Our target was a DnaB-like N-terminal domain-containing protein from Alphaproteobacteria, named for its resemblance to part of a DNA helicase. The site was a mostly helical patch, with small hydrophobic side chains in the middle and acidic ones around the edge. Nothing here came from a binding experiment: every structure and every effect was predicted.

Here is the target sequence, which may be just one domain of the protein: MCNALSPEKAVIWSVLHGLEPAGPLSADHFTLPAYRVWFACAQALRDGGEAVREDTMIRALRDAGHHPGRAELRSLKRLLGNPPPPRIRGNAGLLAQALLDRHAGRRMHIERLIN

The starting binder was this 126-residue nanobody: QVQLVESGGGLVQAGDSLRLSCAASGRTSSVFVMAWFRQAPGKEREFVAAINLVLGSTYYADSVRGRFTISKDNAKNTVNLRMNSLKSEDTAIYYCAAGRRIDTDLIYLPSFYVYWGQGTQVTVSS

Predicted complex (target, then binder):
Amino acid sequence: MCNALSPEKAVIWSVLHGLEPAGPLSADHFTLPAYRVWFACAQALRDGGEAVREDTMIRALRDAGHHPGRAELRSLKRLLGNPPPPRIRGNAGLLAQALLDRHAGRRMHIERLIN
Amino acid sequence: QVQLVESGGGLVQAGDSLRLSCAASGRTSSVFVMAWFRQAPGKEREFVAAINLVLGSTYYADSVRGRFTISKDNAKNTVNLRMNSLKSEDTAIYYCAAGRRIDTDLIYLPSFYVYWGQGTQVTVSS
């Protein structure tokens, strides 16, 4: 389970590598605070015409007022330094849609189960 | 390039509430902070409130703390200022401003902000 790939991790990994900077996706679609900040910073860099790299991300994180600890930096550096595997690259759009669906909730499905 | 448009100003009585809105458009993902400033006739533009658009933290001038609330609406790409318990000294032109970074030492300075709206008048009669 520790190695299980979540939709959030798969999507942020793809975003860091420019593989699916989804149009309707926003930082609010991530539940993990670090991923929200990483998304916002990567989007800002890309919109400004800068590459998303370790050094540019660290600067963007600082500019956003975020001061990551050692473990967070290590995780970010690992994802930046390794391209997403083919199963993520080929499915980035579907994985992003999963985050959008989760954010919108499944209210009608839950109502059926409760009632 | 980011464009900011304020709305919601007007004439109200002391004690009333009012909500200002600032709609941002253009390359807004590079904006990390939005703020409200105000300028009364004959006075310098002064800081009112700011919000870190990434982390959600908020900042207020002492003169408005407890009465004003700044918030963001990501769905509409807007920042709001709800002003409660208005006083005649709150009369001013209110400006929306946006910046490309957060610096808690500089957040209250007008020169820190890159983009500015045209302003909206708030008049509080006694």

I'll number residues sequentially along each chain, not by an antibody scheme. At the outset, the binder's CDR1 placed R27 and S29 by target D47, and F32 against target A44, D63 and A64. In CDR2, N52 hydrogen-bonded to the backbone of target A64, V54 covered V37, A40 and A64, and L55 met G65. CDR3 reached target D63 through R101 and I102, while framework N74 hydrogen-bonded to target D28.

A script chose the mutations, always in the binder. Each variant was built on the best design so far, which I'll call the working design, and compared with it.

The first variant was F32V, and its predicted status was a greatly diminished affinity. The phenylalanine had rested against target A44, D63 and A64; with valine, the binder could not be placed reliably. Alanines offer very little side chain, so presumably it took a large ring to reach them and fill the space. F32 stayed.

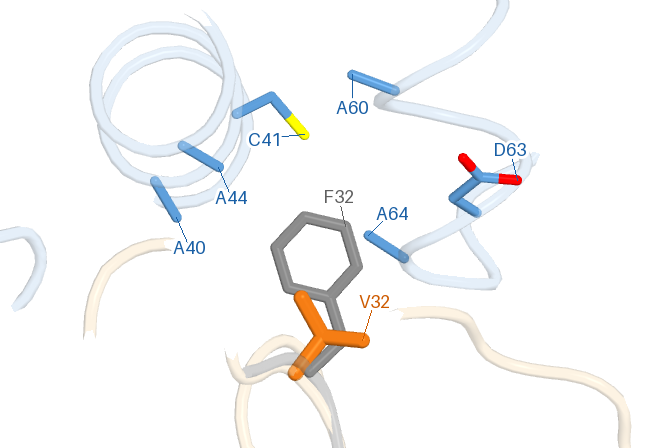
F32V laid onto the earlier pose near target A40, A44, D63 and A64, with the old side chain gray, the new one orange and target residues blue. Dashes in these pictures mark polar contacts in a single prediction; a bond that most other predictions lack is treated as absent in the text.

Introduced into CDR1, S29K gave an improved predicted affinity. Serine had touched target Q43 and hydrogen-bonded to D47. Lysine gave up that bond but lay along both residues, and binder L55 picked up a contact with target H66. A long, positive side chain plausibly suited this acidic edge, although no salt bridge appeared. K29 joined the working design.

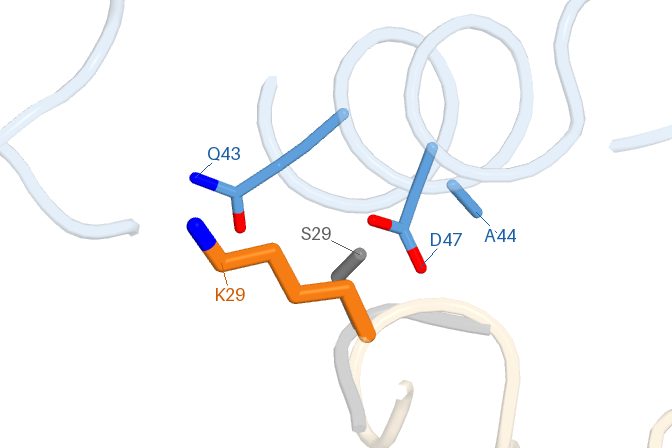
S29K beside target Q43, A44 and D47.

What F112Y did, basically, was sharply reduce predicted binding. This CDR3 phenylalanine had made no lasting contact with the target, yet one added hydroxyl left the model without a dependable pose. The contacts did not explain that, and the mutation was dropped.

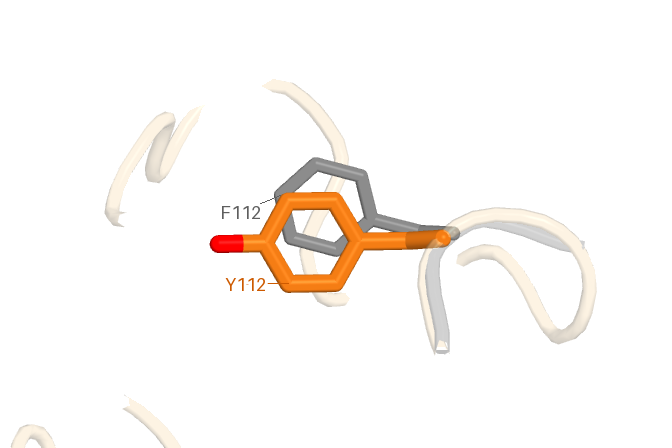
F112Y laid onto the earlier pose, with no target residue close enough to draw.

For L109R, also in CDR3, the model's guess was stronger binding. Neither leucine nor arginine held a consistent contact with the target. Arginine may have been more comfortable in solvent, or may have influenced the loop's shape, but that is speculation. R109 was carried forward alongside K29.

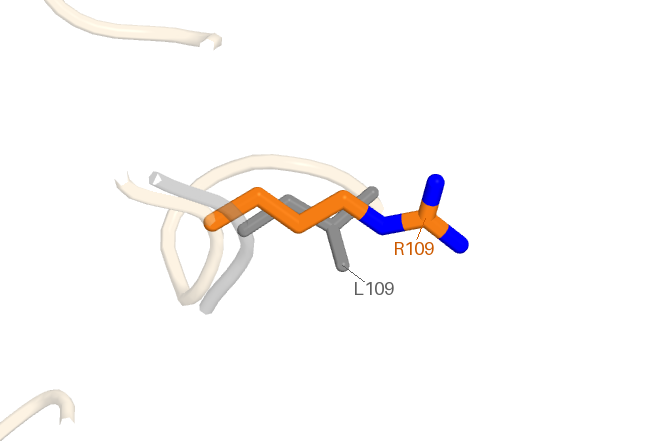
L109R, with no target residue in drawing range.

The next entry, K29N, was a large predicted regression from the working design. Lysine had lain against target Q43 and D47, and with asparagine no trustworthy complex emerged. Losing reach and charge may have contributed, but the original serine was also short and neutral and had supported a pose, so that cannot be the whole story. K29 remained.

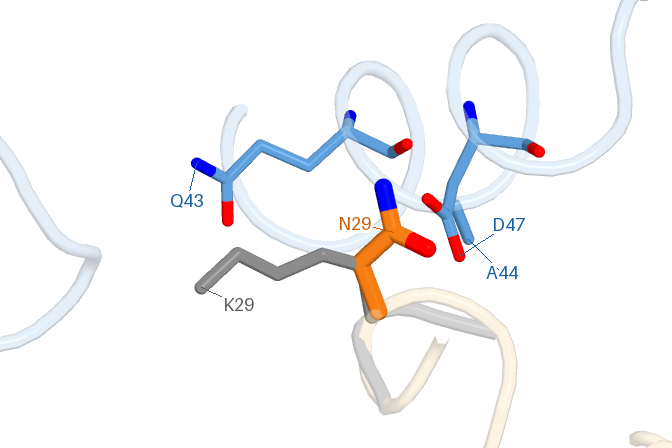
K29N laid onto the earlier pose, by target Q43, A44 and D47.

Then F32V came up again, now with K29 and R109 present, and its computed affinity fell far below the working design's. Once more, removing the ring from target A44, D63 and A64 left the binder's position uncertain. The gains elsewhere evidently could not make up for it, so F32 was retained.

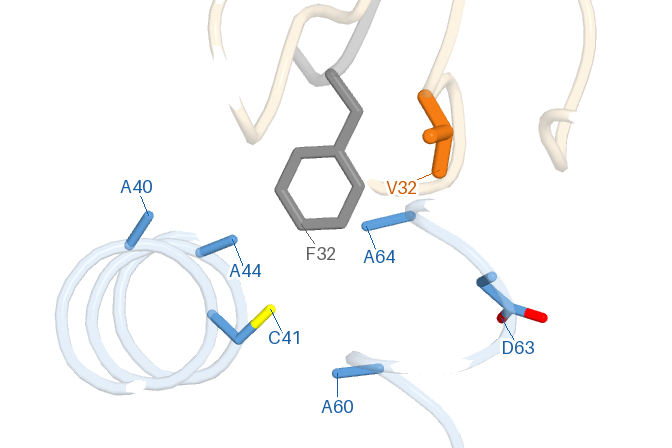
F32V near target A40, A44, D63 and A64.

Introduced into CDR2, L55V severely compromised the modelled affinity. Leucine had reached target G65 and H66, whereas valine lost both and only grazed V37. Both side chains are hydrophobic, so the likely problem was shape: valine is shorter and branches right next to the backbone. The working design kept L55.

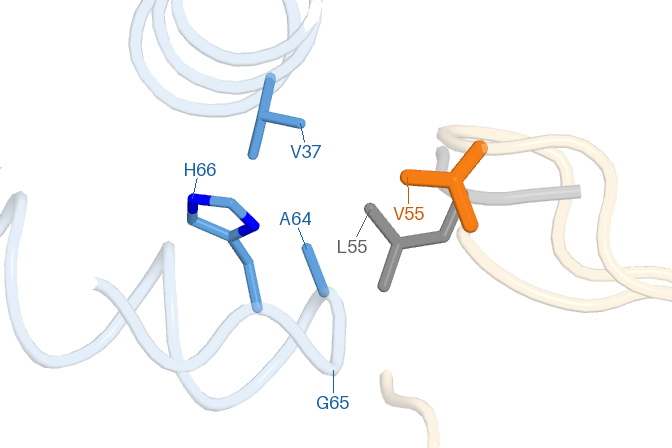
L55V among target V37, A64, G65 and H66.

What V54L did, one residue earlier, was reduce predicted binding. Valine had nestled among target V37, A40 and A64; leucine kept V37 and A40 but lost A64. I infer that the longer side chain fitted this shallow hydrophobic spot less neatly. V54 was left in place.

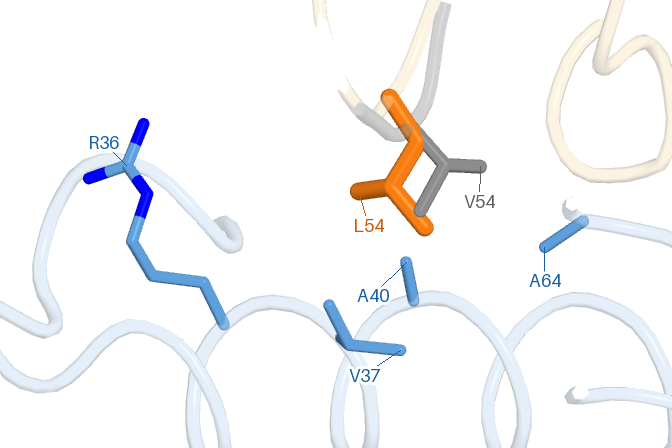
V54L with target R36, V37, A40 and A64.

With I107A in CDR3, the prediction was much stronger binding. Neither side chain engaged the target in a sustained way, but the binder settled into a different position. Its V54 now lay against target R36 and made a backbone hydrogen bond to it, and its F32 gained target A40. In exchange, F32 left target D63, V54 left target A64, and N52 lost its hydrogen bond to A64. Perhaps trimming the isoleucine let the loops seat differently, an indirect effect. A107 entered the working design, joining K29 and R109.

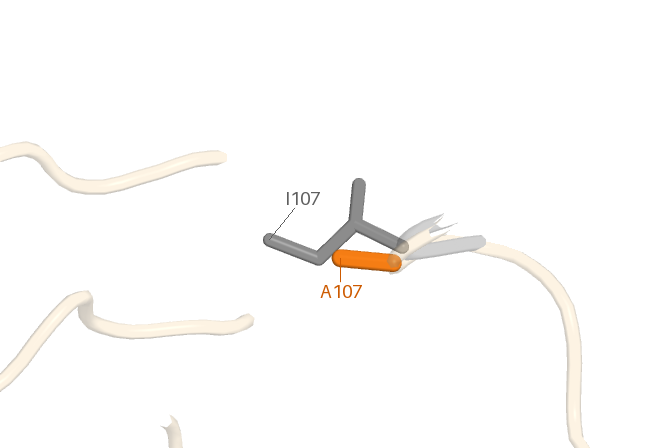
I107A, with the old binder laid onto the new pose and no target residue near enough to show.

The entry for R27K, back in CDR1, read as essentially no predicted change. Arginine had leaned against target D47 and hydrogen-bonded to its backbone, while lysine merely brushed that residue. Those contacts apparently added little, or were easily compensated. With nothing gained, R27 stayed.

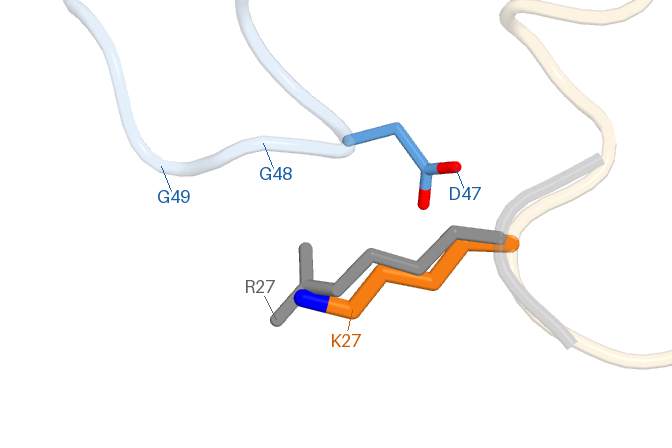
R27K near target D47, G48 and G49.

The status of V54Q was a steep drop in computed affinity. Valine by now contacted target R36, V37 and A40, with its backbone bonded to R36; glutamine yielded no credible pose. Taken with the leucine result, this suggested that extra length was unwelcome here, and a polar amide against V37 and A40 more so. The variant was set aside.

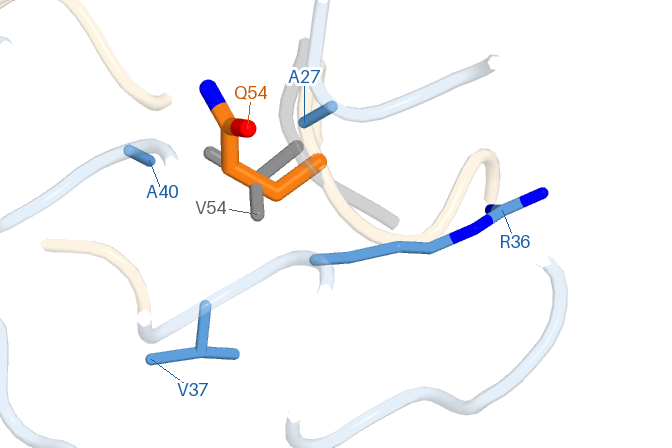
V54Q beside target A27, R36, V37 and A40.

Introduced into CDR2, G56E gave a weaker predicted affinity. Glycine had only skimmed target R36. Glutamate formed a salt bridge with it, and binder R27 gained another with target D47. But the new carboxylate also sat close to target D28, a like charge, while binder L55 lost its backbone hydrogen bond to target R36 and binder N74 lost its bond to target S26. The repulsion and lost bonds seemingly outweighed the salt bridges, and G56 was kept.

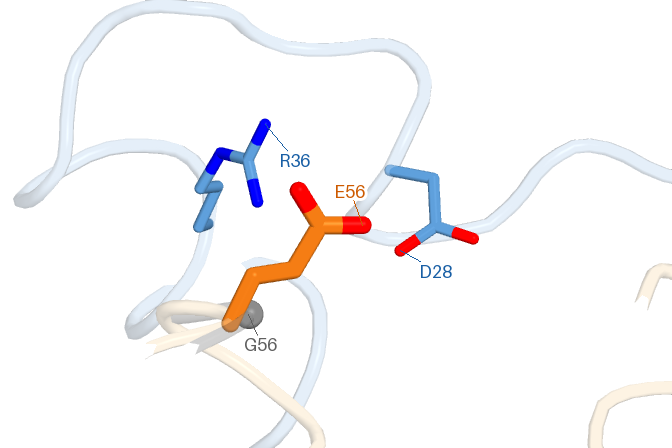
G56E with target D28 and R36.

What R27H did was leave modelled binding about where it was. Like lysine, histidine gave up the hydrogen bond to the backbone of target D47 and made only glancing contact. That reinforced the impression of a tolerant position, and the working design was unchanged.

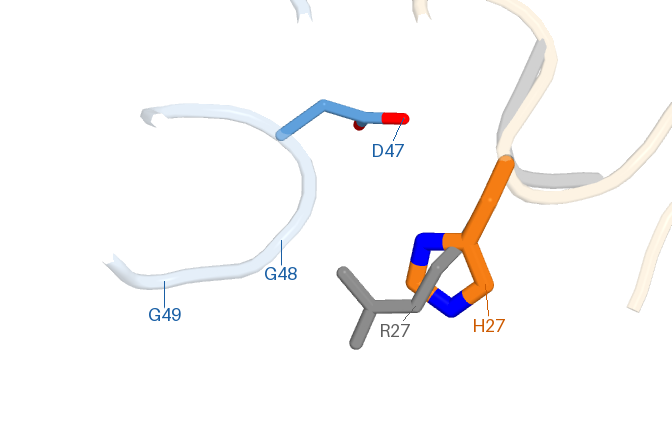
R27H near target D47, G48 and G49.

For R100L in CDR3, the model's guess was roughly unaltered binding. Arginine and leucine both lay at the fringe of target D63 and A64, hardly in contact, so the positive charge was probably doing little there. The mutation was not adopted.

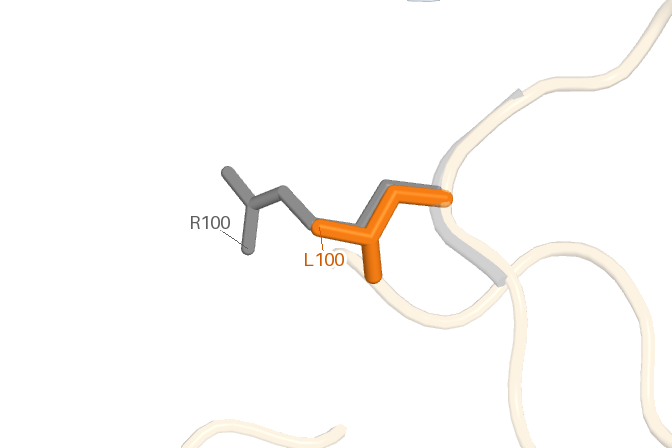
R100L, with no target residue close enough to be drawn.

The entry for T28Y in CDR1 was a major predicted regression. Threonine had lightly touched target D47, and tyrosine added only a faint contact with G48, but the binder moved. Its S30 gained hydrogen bonds to target E50 and the A44 backbone, and its F32 reached target A60. Meanwhile, binder K29 came away from target Q43 and D47, and binder R27 no longer lay against D47. The bulky ring may have levered the loop off that edge. T28 stayed.

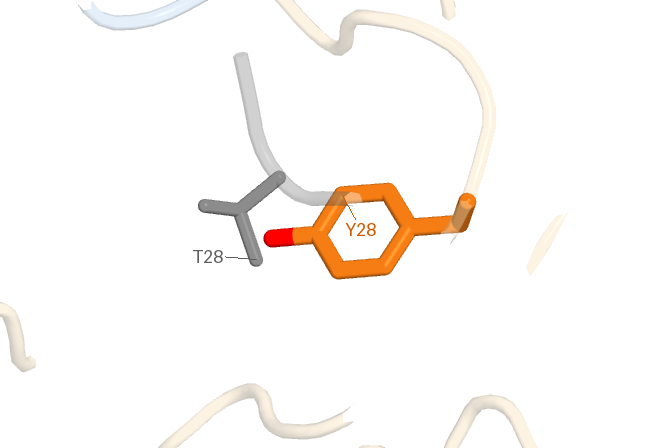
T28Y, with the old binder laid onto the new pose and no target residue within drawing distance.

The best design overall therefore carried S29K, L109R and I107A. It had a confidently modelled interface and was predicted to bind far better than the start.

Its sequence was: QVQLVESGGGLVQAGDSLRLSCAASGRTKSVFVMAWFRQAPGKEREFVAAINLVLGSTYYADSVRGRFTISKDNAKNTVNLRMNSLKSEDTAIYYCAAGRRIDTDLAYRPSFYVYWGQGTQVTVSS

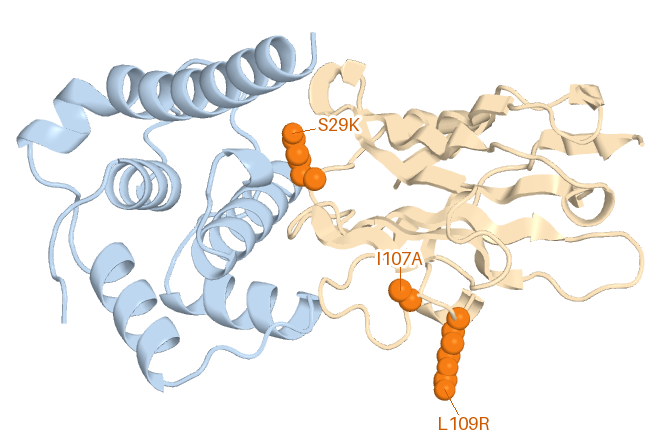
The final complex, with the target pale blue, the binder pale orange and side chains that differ from the start as orange spheres.

So what did this target want? At the center, the predictions favored a large aromatic at binder position 32 over target A40 and A64, a compact valine at 54 against R36, V37 and A40, and leucine's reach at 55, by P33 and R36. The backbones of 54 and 55 also hydrogen-bonded to target R36. At the edge, they favored lysine at 29, along target Q43 and D47.

Other contacts went untested: binder K72 made a salt bridge with target D28, N74 hydrogen-bonded to S26 and D28, and R101, I102 and D103 together covered V37, A64 and G65. Binder positions 27 and 100 tolerated the substitutions tried. Away from the contact surface, the predictions preferred alanine at 107, arginine at 109 and phenylalanine at 112. They argued against shrinking 32 or 55, a longer or polar side chain at 54, asparagine at 29, a bulky ring at 28, and an acid at 56, close to the target's own D28.